Interviewer: What is the target, and where does the binder sit on it?

Designer: The target is FliT, a chaperone of the bacterial flagellar system. The site is a groove between its helices, lined with hydrophobic side chains and edged with charged ones. A 77-residue minibinder lays its third helix along the groove, with its first helix alongside. All structures and binding effects here are computed estimates that have not been tested by experiment.

Interviewer: The target sequence is: MDELIRSLDLLTREMMSRLQEATYEELVVFVEERQKLVDSIAEKVAIYPSSAAQKQEIHRILGYDNELLDRMNALRQEAQNFLQKRGQAKIQRSAYEQNYTPDSILMDRKK

The starting binder is: MTEEARRQFRARRAIYKETRRRAKSFFRGKYPGMSAEEVIEDFRTGKLRPDDPHTEAWYEMFRYSEEDDALEDIIEA

The predicted pose of the binder on its target:
Amino acid sequence: MDELIRSLDLLTREMMSRLQEATYEELVVFVEERQKLVDSIAEKVAIYPSSAAQKQEIHRILGYDNELLDRMNALRQEAQNFLQKRGQAKIQRSAYEQNYTPDSILMDRKK
Amino acid sequence: MTEEARRQFRARRAIYKETRRRAKSFFRGKYPGMSAEEVIEDFRTGKLRPDDPHTEAWYEMFRYSEEDDALEDIIEA
Repeated sequence: MDELIRSLDLLTREMMSRLQEATYEELVVFVEERQKLVDSIAEKVAIYPSSAAQKQEIHRILGYDNELLDRMNALRQEAQNFLQKRGQAKIQRSAYEQNYTPDSILMDRKK
Repeated sequence: MTEEARRQFRARRAIYKETRRRAKSFFRGKYPGMSAEEVIEDFRTGKLRPDDPHTEAWYEMFRYSEEDDALEDIIEA
């Protein structure tokens, strides 16, 4: 159990040390590795209830969560903005292409 | 446990719940024929895959907040 909590702490601190430079892909890997540790801790606690010291360590590790979630949300917003720009580029290209053959929507789909 | 620690615990739980609630709201809007719970389960099993990076980011934030609640449950137990 203490080894798992120590691994969770190390994983979290390593990500925190580079959080502002971390790519989205690195955060996906972080969440996946974190899931394995959390599942393992939960399995151990189901058999051997955690000590007060172990609970205090987990509480301390959870103190990083606001910053982690804020960074993840910032990257989510970047993904949204990227898709919006790509959608606008498609609209501009379609407008250019419509100078040849404008398609009206769908009055053609029923006899 | 101190009053400040109880306040921090409630604040963290509220953030995790809000994160999941926002993700569910996004999934309901994107997949109107499915409940948010069905979307999440199908993502989990691979029956459905996020089709753009924004949807994928919502799913990862949902998963991260589930991991957080699992850890908080351990503390509370």

Each variant is compared with its parent, the best design up to that point. What happens with D52A/E67S/E72R/I75E?

Designer: This variant is predicted to diminish binding sharply, and it has no reliable bound structure. In the parent, binder E67 forms a salt bridge with target R34, I75 rests against target I58 and H59, and D52 and E72 touch target L83 and L62, respectively. Losing the salt bridge or putting a charge beside I58 could be costly, but the four effects cannot be separated.

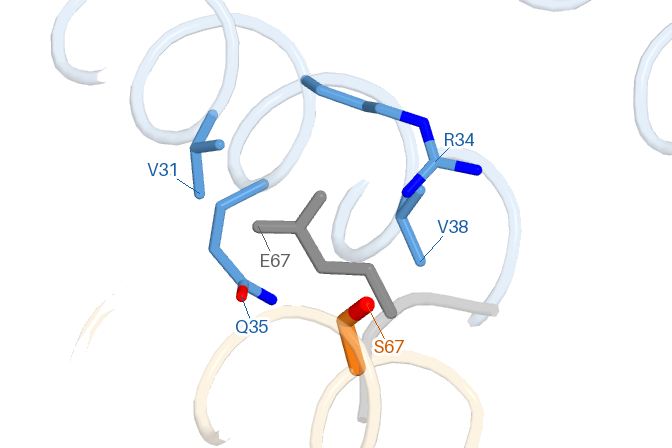
E67S is overlaid on the parent's pose near target R34 and Q35, with the old side chain gray, the new one orange and target residues blue. Only one of the repeated predictions is pictured each time, with dashes for its possible hydrogen bonds; only those that persist from model to model count as bonds in the text.

Interviewer: What about Y64R, in the middle of helix 3?

Designer: It is also predicted to diminish binding greatly. Binder Y64 nestles among target F30, V31, R34, L68, L69 and M72 and hydrogen bonds to D65. With arginine, the binder cannot be placed with confidence. A flexible, charged side chain probably fills this largely hydrophobic pocket poorly, especially beside the positive R34.

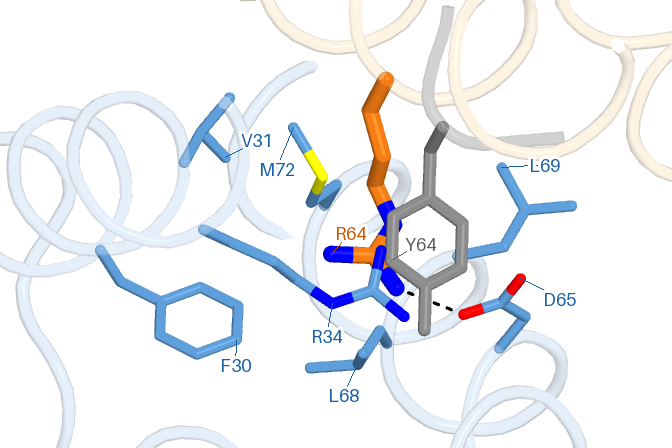
Y64R is shown among target F30, R34, D65, L68 and M72.

Interviewer: And I74E, near the end of that helix?

Designer: Binding is predicted to diminish steeply. The isoleucine covers a nonpolar patch formed by target I41, A42 and V45, and the glutamate variant yields no dependable complex. The likely problem is that a carboxylate must shed water there without finding a polar partner.

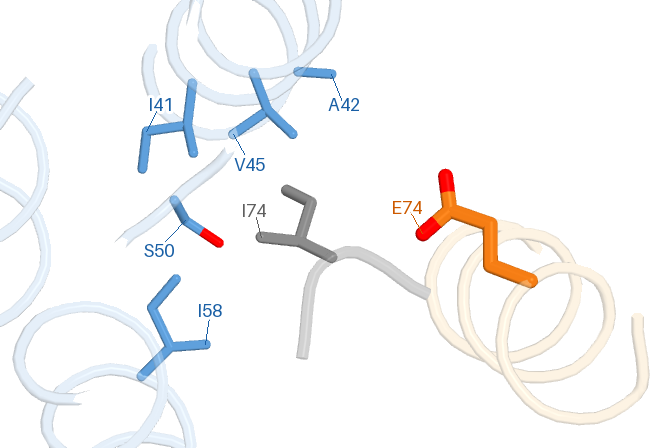
I74E is overlaid on the parent's pose beside target I41, A42 and V45.

Interviewer: How does H54E fare, at the other end of helix 3?

Designer: Predicted binding is about the same. The histidine hydrogen bonds to target R76 and lies against A79 and Q80. Glutamate leaves R76, despite their opposite charges, but keeps the other two neighbors and hydrogen bonds to Q80. One polar contact may simply replace another.

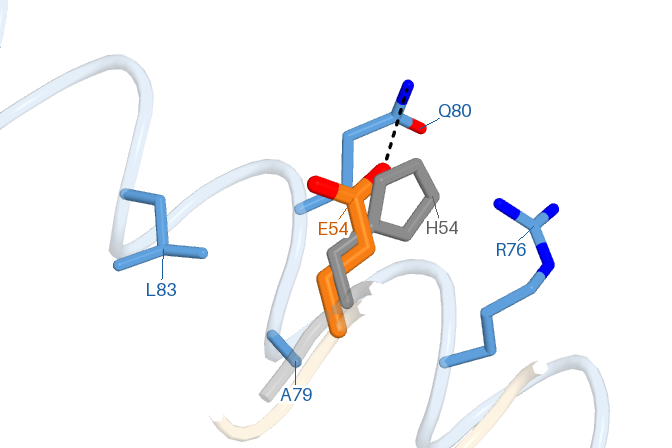
H54E is shown with target R76, A79 and Q80.

Interviewer: What does E60I do, further along the helix?

Designer: It makes little difference to predicted binding. The glutamate touches target Y24 and V28, whereas isoleucine touches V28 and V31. The contact shifts without an evident advantage, and the starting design remains the parent.

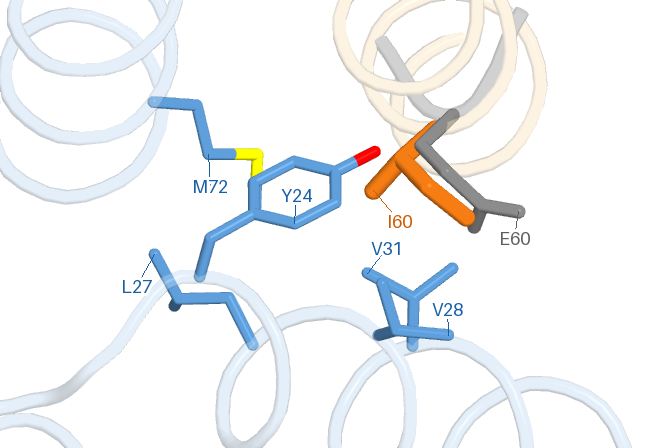
E60I is shown near target Y24, V28 and V31.

Interviewer: What about Y16L, in helix 1?

Designer: That mutation is predicted to boost binding, and it is carried forward. The tyrosine hydrogen bonds to target D65 and leans on L69, while leucine only grazes them. Elsewhere, binder R12 gains contact with target D65, but binder E72 comes near that same acid and I74 loses target I41. These contacts do not readily explain the gain.

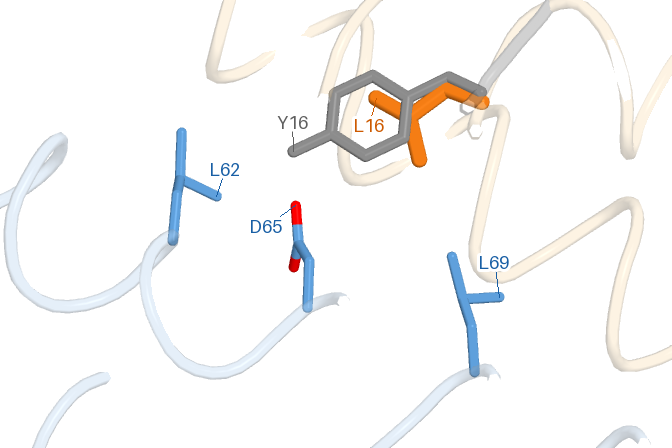
Y16L is shown with target L62, D65 and L69.

Interviewer: And A5E, early in helix 1?

Designer: Binding is predicted to hold steady. Alanine just brushes target H59, and glutamate finds no lasting partner. Changes elsewhere go both ways: binder R63 gains a hydrogen bond to target Q35, for example, while binder E67 loses its salt bridge. The mutation is not kept.

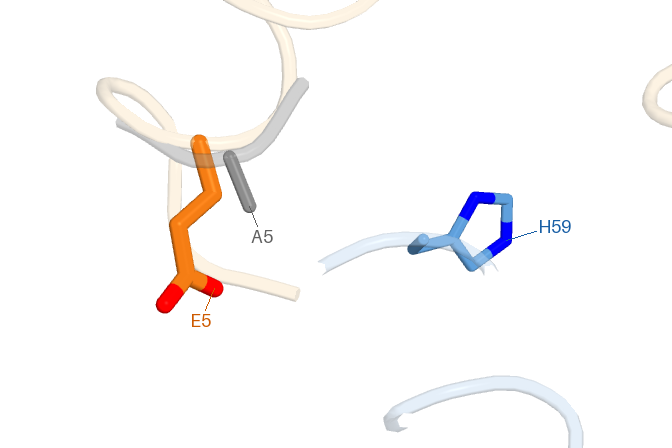
A5E is shown near target H59.

Interviewer: Back in helix 3, what comes of D68S?

Designer: Serine is predicted to boost binding. The aspartate forms a salt bridge with target R34 but also sits close to the negative target D65. Serine hydrogen bonds to both, and binder R63 and E67 gain hydrogen bonds to target Q35. A small neutral hydroxyl plausibly suits a spot between opposite charges, since it can engage each without repelling either. This variant becomes the parent.

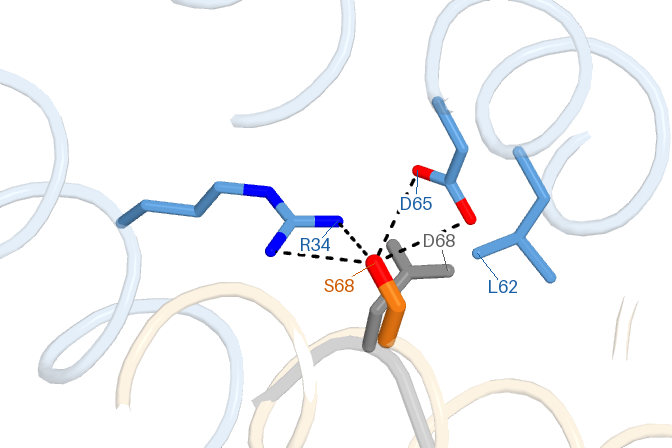
D68S is shown with target R34, L62 and D65.

Interviewer: How about A57L, in the same helix?

Designer: Predicted binding hardly moves, so alanine stays. Both side chains touch target Y24 and R76, and leucine also reaches L75. However, the backbone hydrogen bonds from binder positions 56 and 57 to target Y24 disappear, which may offset the added nonpolar contact.

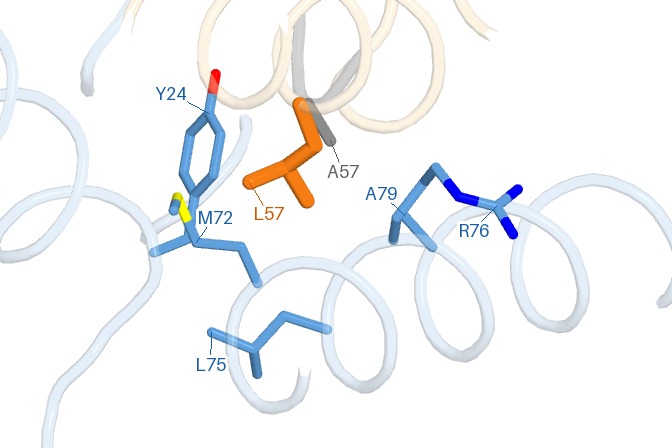
A57L is shown among target Y24, L75 and R76.

Interviewer: What happens with F9I/I15L/L16Y/E67Q, spread over helices 1 and 3?

Designer: Together they are predicted to boost binding, and all four are carried forward. Binder I9 skims target H59, where phenylalanine has no stable contact. L15 settles against target N66 and L69, which isoleucine scarcely reaches, and the restored Y16 regains its hydrogen bond to target D65. Q67 trades the salt bridge for hydrogen bonds to target R34, Q35 and the backbone of V31. Binder Q8 also picks up a hydrogen bond to target H59. No single mutation can take the credit, and the return of tyrosine shows that leucine at 16 is not required for a favorable prediction.

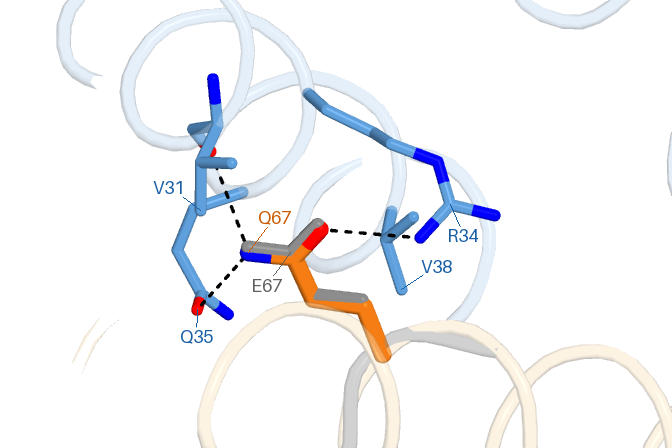
E67Q is shown with target V31, R34, Q35 and V38.

Interviewer: And R12H/Y64F/L71V/E72P?

Designer: This set is predicted to diminish binding severely, leaving no trustworthy bound arrangement. In the parent, R12 hydrogen bonds to target H59, L71 fits among target L8, V38, I58 and L62, and E72 touches L62. Phenylalanine at 64 lacks the hydroxyl that can bond to target D65, valine has less reach than leucine, and proline tends to break a helix. Any of these could contribute.

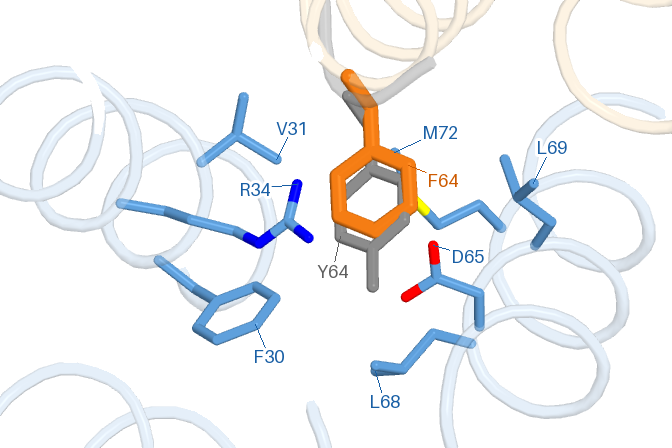
Y64F is overlaid on the parent's pose among target F30, R34, D65 and L69.

Interviewer: What does A5E do on the current parent?

Designer: Again, no real change in binding is predicted. This time the glutamate does rest against target H59, which alanine only brushes, but that peripheral contact seems to be worth little.

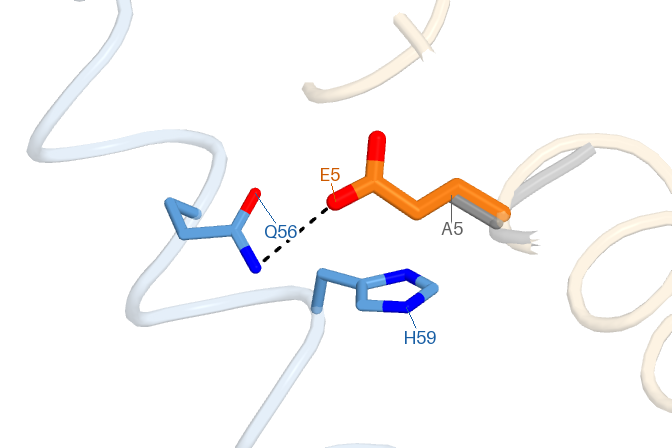
A5E is shown beside target Q56 and H59.

Interviewer: And Q8I, one turn along helix 1?

Designer: The variant is predicted to bind about as well as the parent. Isoleucine stays against target H59 but cannot make glutamine's hydrogen bond, while binder I74 regains target I41. That hydrogen bond appears dispensable, perhaps because water competes for it.

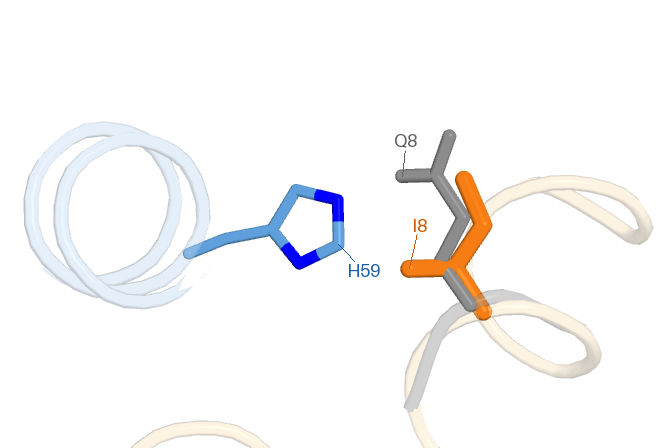
Q8I is shown next to target H59.

Interviewer: What about E60M, in helix 3?

Designer: It leaves predicted binding essentially unchanged. In this parent the glutamate touches only target V28, and methionine spreads across Y24, L27, V28, V31 and M72. Meanwhile, binder E56 and A57 lose their backbone hydrogen bonds to target Y24. As with A57L, broader packing may be paid for in lost polar contacts.

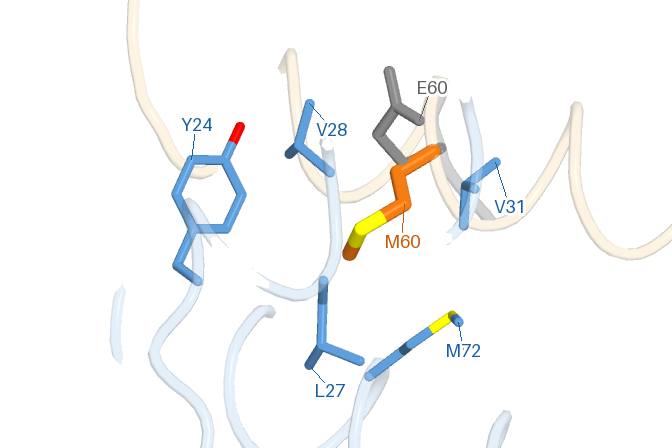
E60M is shown among target Y24, L27, V28, V31 and M72.

Interviewer: How does D52E fare, in the loop before helix 3?

Designer: The predicted effect on binding is negligible. The longer acid keeps only a glancing contact with target L83, where aspartate sits more closely. Binder H54 lets go of target R76, while binder R22 gains a hydrogen bond to target N73. The parent is retained.

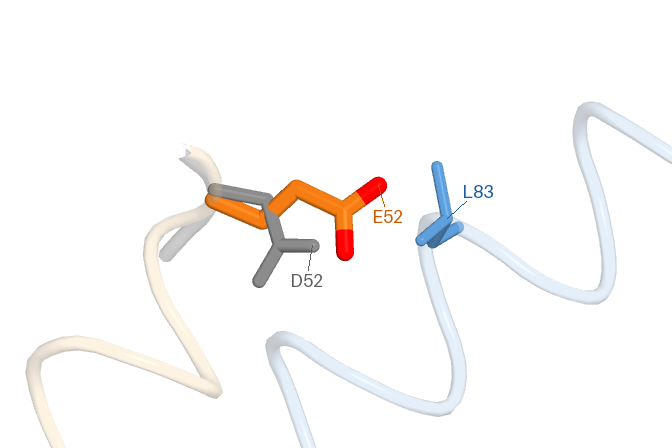
D52E is shown near target L83.

Interviewer: What is the result of R12T/L15Y/E72Y/I74T?

Designer: The combination is predicted to diminish binding. T12 loses arginine's contacts with target H59 and L62, and binder Q8 leaves H59 too. Y15 gives up target N66 but hydrogen bonds to D70, and Y72 adds contact with target H59. T74 touches target A42 as well as V45, though it brings a hydroxyl to that nonpolar patch. Losing R12 and making position 74 polar are plausible costs, but neither is isolated here.

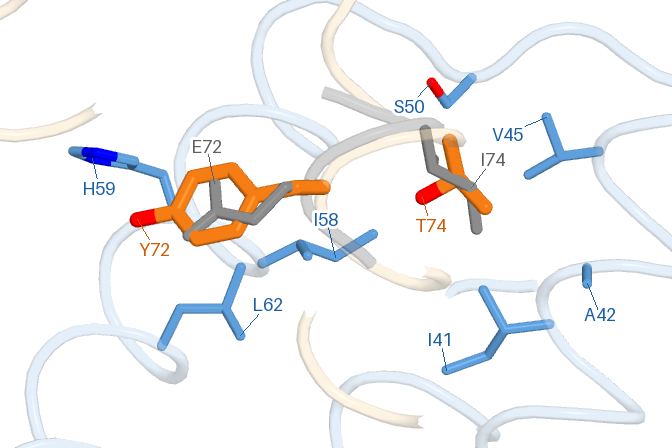
I74T and E72Y are shown with target A42, V45, H59 and L62.

Interviewer: And A5Y, in helix 1?

Designer: Expected binding stays level. Tyrosine makes fuller contact with target H59 than alanine does, and binder I74 and I75 pick up target I41 and K55, respectively. With alanine, glutamate and tyrosine performing alike, position 5 looks permissive.

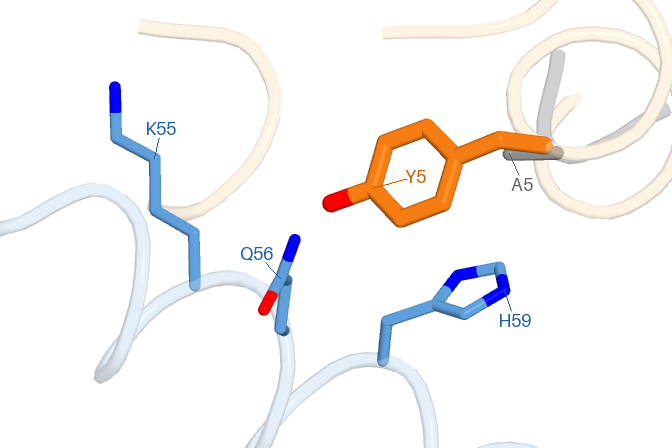
A5Y is shown near target K55, Q56 and H59.

Interviewer: What about Q8I/A57L/Q67F/L71Q?

Designer: Overall, binding is predicted to be much the same. I8 and L57 repeat the contacts they make as single mutations. F67 gives up glutamine's hydrogen bonds and lies against target Q35, V38 and D39. Q71 loses target L8 but keeps V38, I58 and L62. A neutral polar side chain is therefore tolerated at 71 in this setting, although the other mutations could be masking a cost.

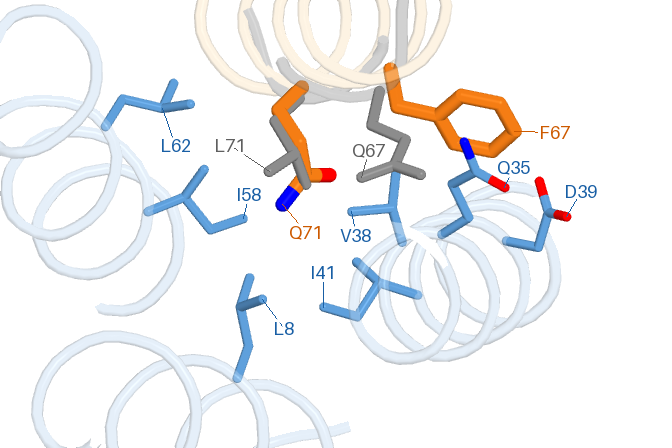
L71Q and Q67F are shown with target Q35, V38, D39, I58 and L62.

Interviewer: And Q67E, which restores the starting residue?

Designer: No appreciable shift in binding is predicted, so glutamine stays. Glutamate recovers the salt bridge to target R34 in place of glutamine's hydrogen bond network, and binder R63 gains a hydrogen bond to target Q35. This suggests that the gain from F9I/I15L/L16Y/E67Q owes more to the helix 1 mutations as a group than to position 67.

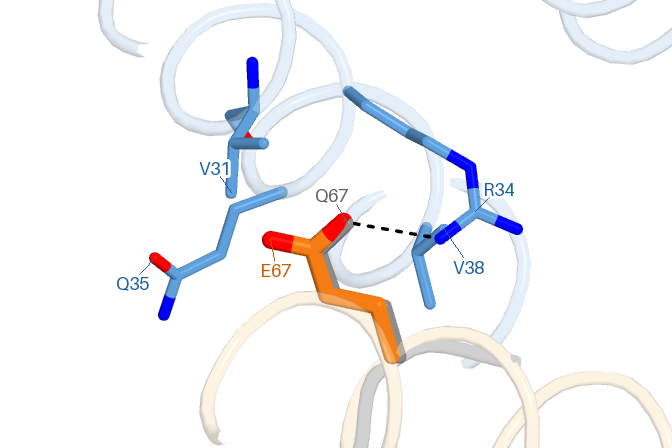
Q67E is shown with target V31, R34, Q35 and V38.

Interviewer: Which design comes out best overall?

Designer: It is the one carrying F9I/I15L/E67Q/D68S relative to the start, with position 16 back at tyrosine. Together these mutations are predicted to boost binding greatly over the starting design.

Its sequence is: MTEEARRQIRARRALYKETRRRAKSFFRGKYPGMSAEEVIEDFRTGKLRPDDPHTEAWYEMFRYSEQSDALEDIIEA

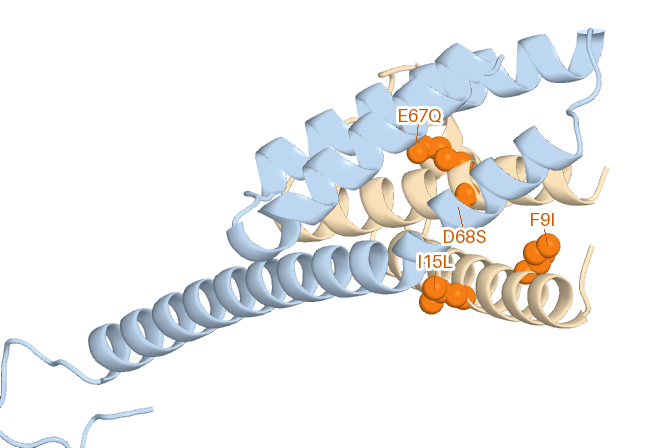
The whole final complex is shown with the target pale blue, the binder pale orange and the side chains of F9I/I15L/E67Q/D68S as orange spheres.

Interviewer: So what does FliT want from a binder?

Designer: The predictions favor an intact helix 3 with tyrosine at 64, its ring in the hydrophobic pocket and its hydroxyl toward target D65. They favor a nonpolar side chain at 74, facing target V45, and a small neutral hydrogen bonding residue at 68, between target R34 and D65. Binder M61, L71 and I75 extend the packing, though their individual importance is unresolved. In helix 1, the favored design combines I9, R12, L15 and Y16 along the target helix running from H59 to L69, and leucine also serves well at 16 in an earlier parent.

Binder positions 5, 8, 52, 54, 57, 60 and 67 accept the single substitutions described with little predicted effect, even when contacts are added. The predictions argue against arginine at 64, glutamate at 74 and aspartate at 68. Less certainly, because the evidence comes from combined mutations, they also discourage a charge at 75, proline within helix 3 and the loss of R12.